# Minibinder design against a Deinococcus peroxiredoxin

The target was a thioredoxin-dependent peroxiredoxin from Deinococcus, a member of a family of peroxide-reducing enzymes.

Target sequence: MSLRSGQAAPLFEARSDDGRRVALRELRGEWVALFFFSGALTPAGRLEAQQFEAVQRDFQQLGAQVIGVSSDTEASQALLRQTCQLSFPLLPDAQRRIGKAYGVLGGALGLLGFNQRRTFLIDPAGRVAYVWRGVKPNRHAAEVLCELSRQQGQAGPRSQQISHGPV

Starting binder, 83 residues: SEEEEEEAFNKYVDKNYSGSEQRKLKALFKLKRKLDRIADELHHHAHHHHHHHHHHLRKLIKEFREVLREFVDMYLEVEDILE

Here is the predicted structure of the unmutated complex.
Amino acid sequence: MSLRSGQAAPLFEARSDDGRRVALRELRGEWVALFFFSGALTPAGRLEAQQFEAVQRDFQQLGAQVIGVSSDTEASQALLRQTCQLSFPLLPDAQRRIGKAYGVLGGALGLLGFNQRRTFLIDPAGRVAYVWRGVKPNRHAAEVLCELSRQQGQAGPRSQQISHGPV
Amino acid sequence: SEEEEEEAFNKYVDKNYSGSEQRKLKALFKLKRKLDRIADELHHHAHHHHHHHHHHLRKLIKEFREVLREFVDMYLEVEDILE
Repeated sequence: MSLRSGQAAPLFEARSDDGRRVALRELRGEWVALFFFSGALTPAGRLEAQQFEAVQRDFQQLGAQVIGVSSDTEASQALLRQTCQLSFPLLPDAQRRIGKAYGVLGGALGLLGFNQRRTFLIDPAGRVAYVWRGVKPNRHAAEVLCELSRQQGQAGPRSQQISHGPV
Repeated sequence: SEEEEEEAFNKYVDKNYSGSEQRKLKALFKLKRKLDRIADELHHHAHHHHHHHHHHLRKLIKEFREVLREFVDMYLEVEDILE
């Protein structure tokens, strides 16, 4: 069963690789870009994490928290953080409870202890606003940022005050 | 357990892949396990406030880099069939 837009995002509470406590319930009022990457030591995982770091400030300016999840232990995620100088939380989901709840386990990747690459955009009410599957790490963080901006424009009550509006 | 995980992986691979692919995927599994163990050992050294096991730490870092290279090489060989 795939988690879809409009559904409540499964709750989780975990300690990041660098000791920060992250609880989804406590992130109400903020947007969350929750990305599941294949693994801390995989080339795709490294590239995806670097791409999110490159635009981390843009997410912060839009009121969004970036959080990465893999089935790695704290040790492997700490190495990723150190080598890529990451600033956002990485959640070591070694018991795969978060991955199971979000439906990112399965296939050969799942049996290797890697996640399927998926990203969930979660709105301030704790609902899934958008889901990406088949993620290509190279441009993905920019795609998420673009969608976040689009979602916030849809939720904004103020009409565009453009002098040349349609009619 | 680790043994149960390896058996489940081997069964899945035997069922879903060819002989050449099977060998590569099983090698990748073993490389990942070894890499995870070395990463845990490196992490343990960082947390104990031990100083001055320079030769052991240097040896461990060298092993990590070698295993990581092998892992990445194998991962890239099978990346398309993992996806």

The target site spanned three stretches: L41 to P43, T73 to L79, and G107 to F114, with R117 nearby. All structures were modelled, and the effects on binding were predicted from them rather than measured. Each mutant was compared with the template, meaning the best design so far. Substituted positions always belong to the binder.

## 1. Y12N+Y17I+Y75E

Y12 touched target G107, A108 and L111, Y17 touched A108, and Y75 lay against T42, P43 and F114. The mutant came out far behind in the prediction, with no reliable binding pose. Removing these aromatic rings together probably cost too much nonpolar contact.

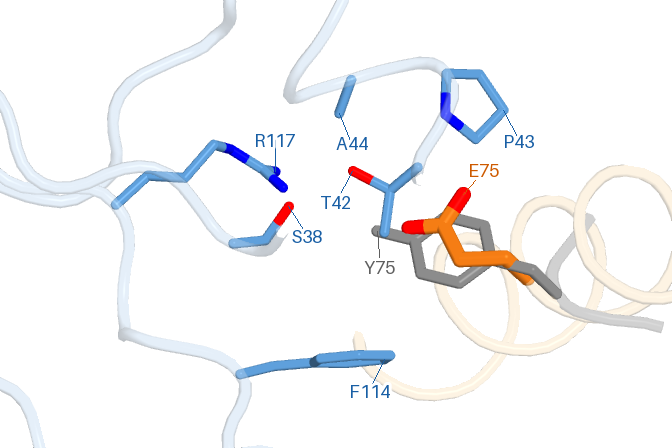
Y75E near target T42, P43 and F114, with the old side chain gray, the new one orange and target residues blue. Only one of the repeated predictions is pictured each time, with dashes for its possible hydrogen bonds; a bond that most other predictions lack is treated as absent in the text.

## 2. H43Y+E83T

H43 rested on target E74 and A75, and E83 formed a salt bridge with R117. The pair was predicted to be deleterious. Y43 met target A75 and A78, while T83 only grazed R117. The lost charge pair was a plausible cause.

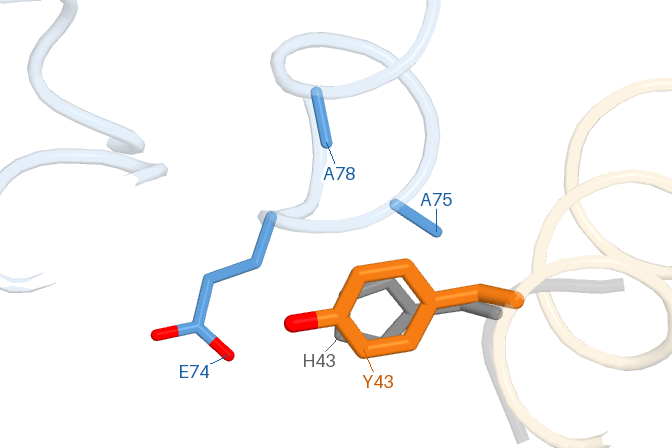
H43Y beside target E74, A75 and A78.

## 3. Y12E+D40F

Y12 covered target G107, A108 and L111, and D40 hydrogen-bonded to T73. Predicted affinity was essentially unchanged. E12 kept only L111, F40 brushed A75, and Y17 left A108, so the original contacts appeared dispensable in this combination.

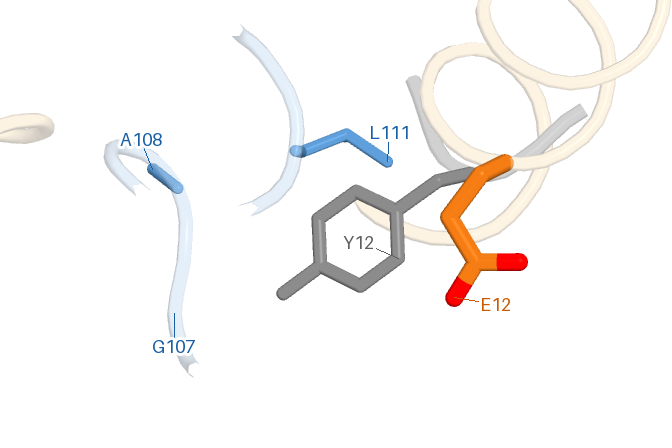
Y12E beside target G107, A108 and L111.

## 4. Y17L+E83Q

Y17 touched target A108, and E83 paired with R117. This mutant underperformed in silico. L17 made no stable contact, neutral Q83 lost the salt bridge, and L82 left target A108 and L112. Any of these losses could have contributed.

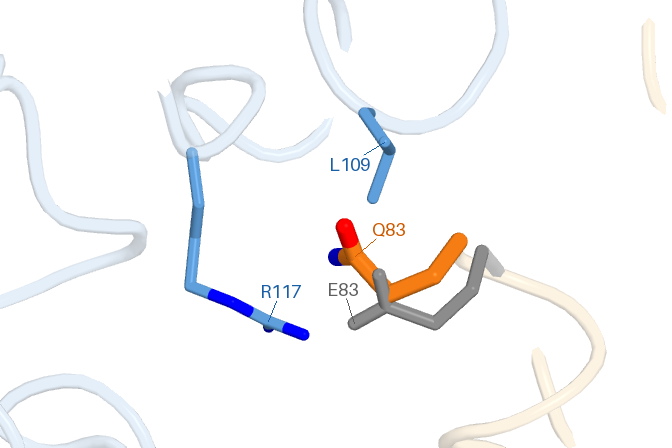
E83Q near target L109 and R117.

## 5. D40S+V72M

D40 hydrogen-bonded to target T73, and V72 sat against P43. The substitutions were predicted to be neutral. S40 lost the bond, while M72 kept P43 and Y75 gained a hydrogen bond to target S38. Gains and losses may have cancelled.

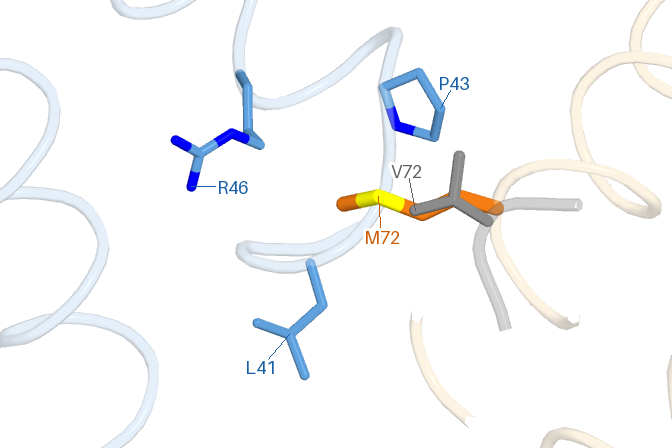
V72M near target L41, P43 and R46.

## 6. F9L+L35Y

F9 contacted target L111 and L112, and L35 contacted L41. The mutant drew level with the template in the prediction. Both new side chains kept the same partners, suggesting that these target leucines accepted aliphatic and aromatic neighbors alike.

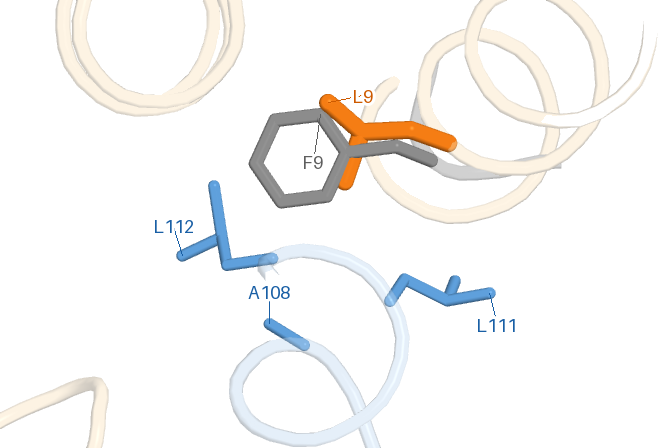
F9L beside target A108, L111 and L112.

## 7. A39I+D40N

A39 only grazed target A75, S76 and L79, and D40 hydrogen-bonded to T73. Predicted affinity was higher, and this became the template. I39 reached target L41, N40 had no stable contact, and L76 gained P43. Binder D36 also no longer sat close to the like-charged target D72. Better nonpolar filling and less repulsion were both plausible explanations.

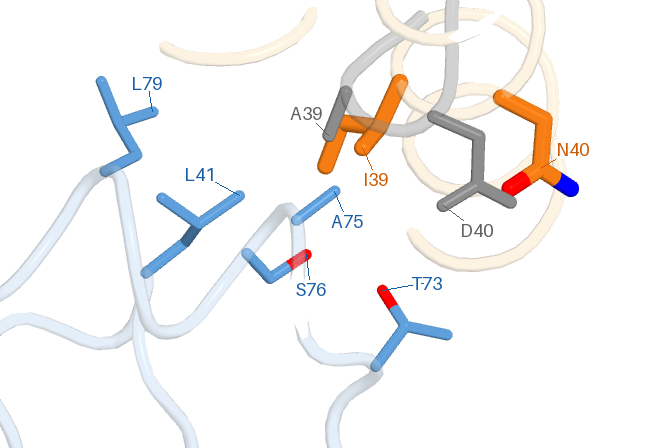
A39I+D40N near target L41, T73, A75, S76 and L79.

## 8. Y12R+L35F+L76K

Y12 lay along target G107, A108 and L111, L35 touched L41, and L76 touched P43. The mutant came out behind in the prediction. F35 kept L41, but R12 and K76 hardly reached their partners, and K32 lost a hydrogen bond to the target L112 backbone. The added positive charges may have suited these nonpolar surfaces poorly.

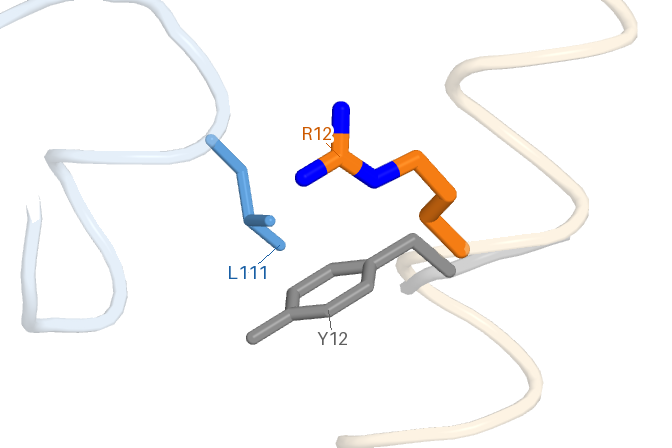
Y12R near target L111, with the old binder laid onto the new pose.

## 9. E66R+M74T

Neither E66 nor M74 had a stable target contact. Predicted affinity stayed about the same. The replacements also stayed clear of the target, which probably explained why even a charge reversal was tolerated.

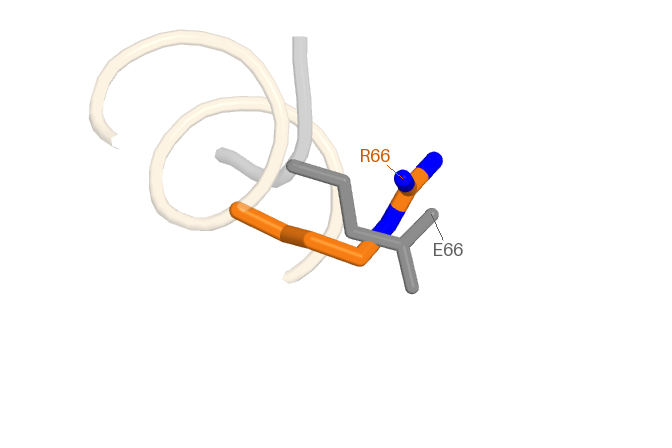
E66R, with no target residue close enough to draw.

## 10. F9L+L25I+H43Y

F9 touched target L111 and L112, L25 had no stable contact, and H43 now touched only A75. The mutant outperformed the template in silico and replaced it. L9 kept both leucines, I25 reached L112, and Y43 lay against E74 and A75, hydrogen-bonding to E74. These additions probably outweighed the loss of K32's backbone hydrogen bond. H43Y's presence here also pointed to E83T as the likelier problem in mutant 2.

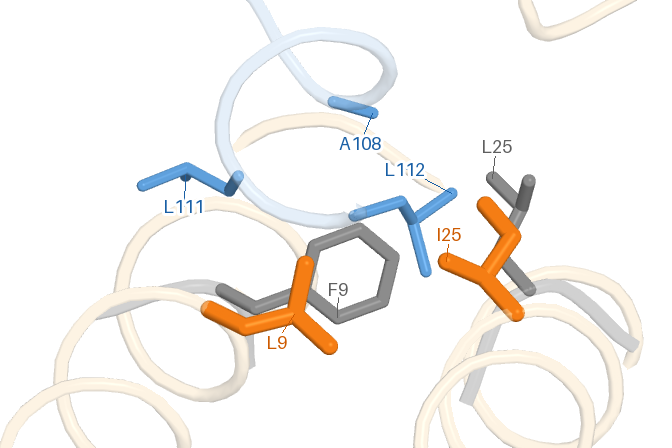
F9L+L25I beside target A108, L111 and L112.

## 11. F71M+E83K

F71 spanned target L41, T42 and F114, and E83 paired with R117. Predicted affinity was lower. M71 retained only L41, K83 lost contact, and Y75 left P43. Methionine probably covered less than the ring had, and lysine could not pair with arginine.

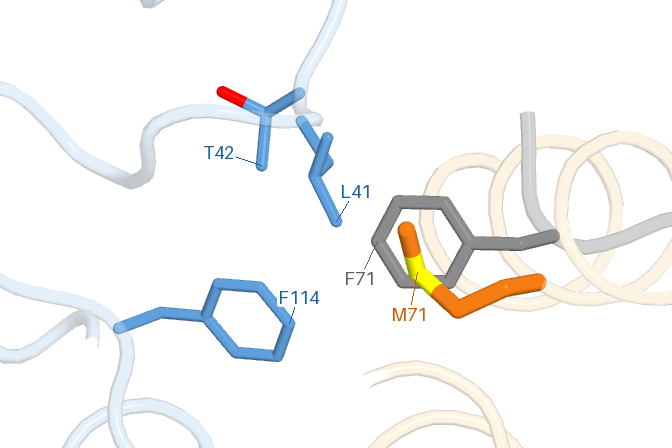
F71M beside target L41, T42 and F114.

## 12. I39S+L76K

I39 contacted target L41 and A75, and L76 contacted P43. Together the substitutions were predicted to be deleterious. S39 only skimmed the surface, while K76 still met P43. The cost may have come from lost nonpolar bulk at 39, the charge at 76, or both.

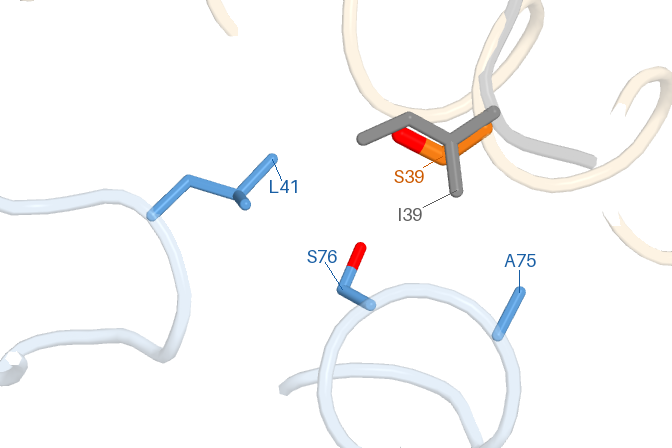
I39S near target L41, A75 and S76.

## 13. I39P+F71Y

I39 touched target L41 and A75, and F71 touched L41, T42 and F114. The mutant underperformed by a wide margin in silico. Y71 kept its partners, but P39 lost L41 and Y43 lost its hydrogen bond to E74. Proline probably disturbed the binder's second helix, though a poorly placed hydroxyl at 71 could also have contributed.

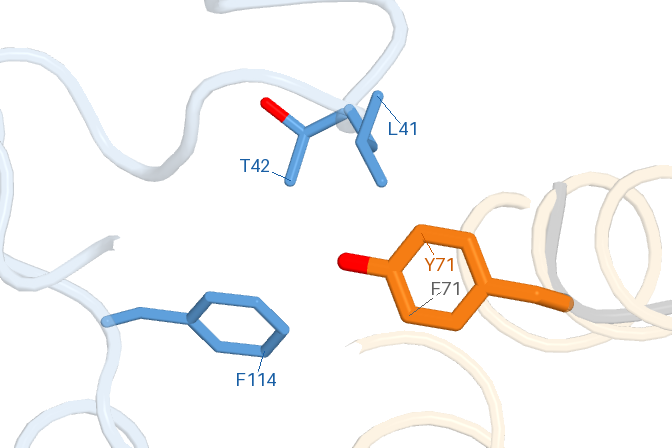
F71Y beside target L41, T42 and F114.

## 14. K32R+H55K+L82I

K32 lay against target F114, H55 had no stable contact, and L82 touched L109 and L112. The set was predicted to be neutral. R32 added a hydrogen bond to the L112 backbone, I82 traded L112 for A108, and K55 stayed clear. Similar side chains apparently did similar jobs.

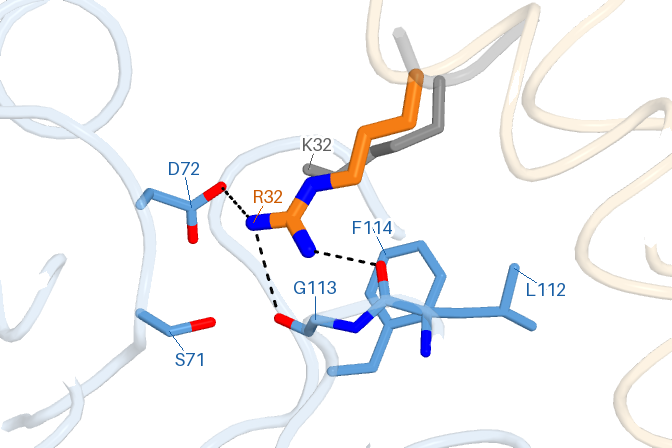
K32R near target D72, L112, G113 and F114.

## 15. I39W+Y75E+E83Q

I39 contacted target L41 and A75, Y75 covered T42, P43 and F114, and E83 paired with R117. Predicted affinity was much lower, and no dependable pose emerged. As in mutant 1, glutamate replaced a ring on a largely nonpolar patch, but tryptophan's bulk and the missing charge at 83 were also suspects.

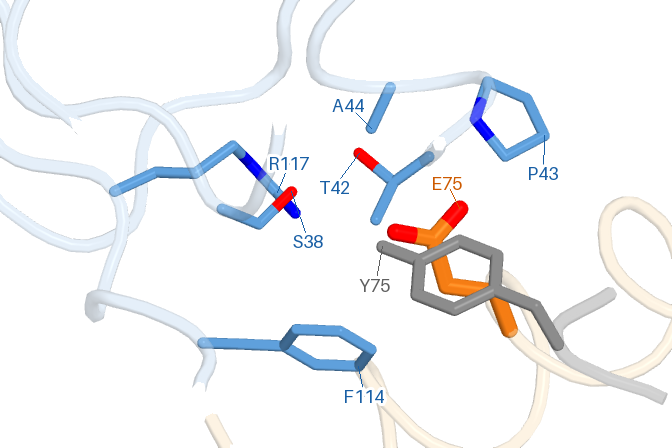
Y75E near target T42, P43 and F114.

## 16. L35A+D36T

L35 touched target L41, while D36 only brushed L41 and S76. The pair was predicted to be beneficial and was carried into the template. Both new residues made only marginal contact, and I39 left L41. However, N40 gained a hydrogen bond to target T73, L28 reached F114 and K32 reached L112. Less bulk and negative charge may have let the second helix seat better.

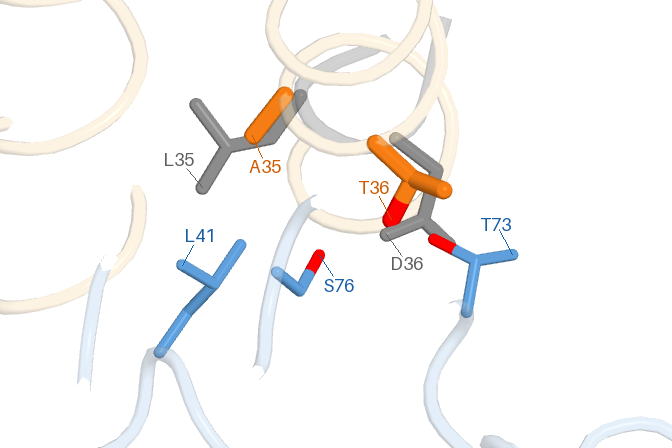
L35A+D36T near target L41, T73 and S76.

## 17. K32R+E41K

K32 lay along target L112, G113 and F114 and hydrogen-bonded to the L112 backbone, whereas binder E41 had no stable contact. The mutant came out about even in the prediction. R32 formed a salt bridge with target D72 and bonded to the G113 backbone instead, leaving L112, probably an even trade. K41 stayed off the target.

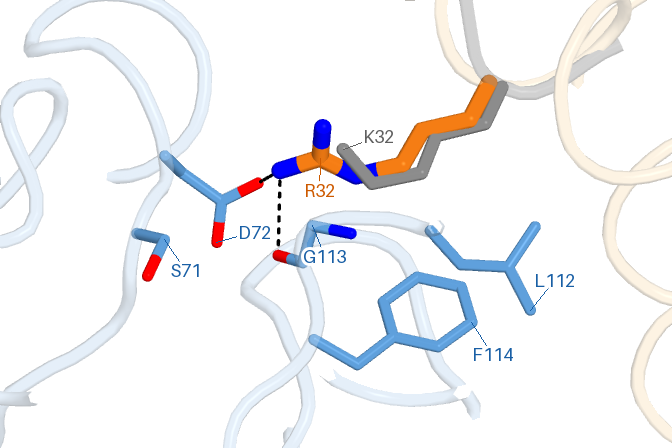
K32R near target D72, L112, G113 and F114.

## 18. K32R+F71N

K32 contacted target L112 to F114, and F71 spanned L41, T42 and F114. This mutant fell far behind in the prediction and had no credible pose. Since K32R had been tolerated in mutants 14 and 17, the likely cause was replacing the ring at 71 with a small polar amide.

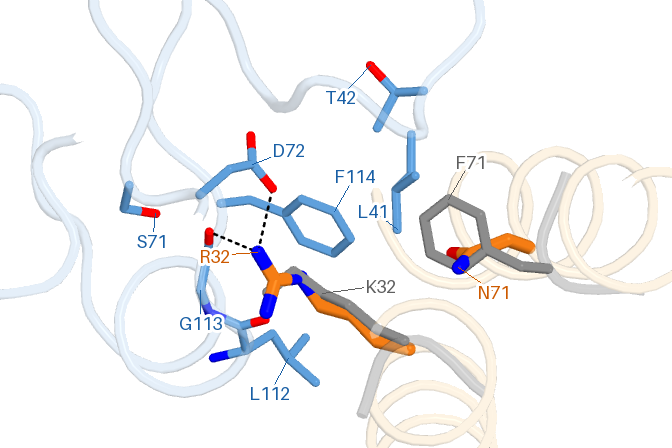
K32R+F71N near target L41, T42, D72, L112 and F114.

## Final design and target preferences

The best design was mutant 16, carrying F9L+L25I+L35A+D36T+A39I+D40N+H43Y. It far outperformed the starting binder in silico, with a confidently modelled interface.

Final sequence: SEEEEEEALNKYVDKNYSGSEQRKIKALFKLKRKATRIINELYHHAHHHHHHHHHHLRKLIKEFREVLREFVDMYLEVEDILE

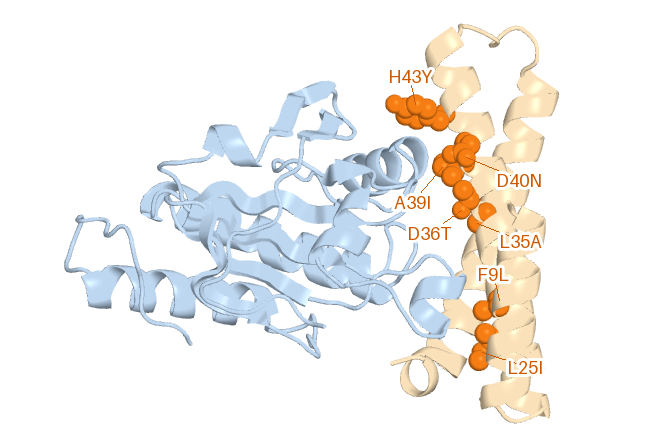
The final complex, with the target pale blue, the binder pale orange and side chains that differ from the start as orange spheres.

Substitutions always came in groups, so individual preferences remained inferences. The predictions favored a mostly nonpolar interface, with binder F71 and Y75 covering target L41 to P43 and F114, supported by L68, V72 and L76. Binder L9, I25, F29 and L82 surrounded target L112, and I39 met A75 and L79.

Among polar contacts, they favored an acid at binder 83 for target R117, which E79 also engaged, and accepted lysine or arginine at 32 beside the target's L112 to F114 stretch. Binder N40 and Y43 supplied hydrogen bonds to target T73 and E74, alongside small, uncharged residues at 35 and 36.

The predictions disfavored mutants that replaced F71, put glutamate at 75 or lysine at 76, removed the acid at 83, or exchanged I39 for serine, proline or tryptophan.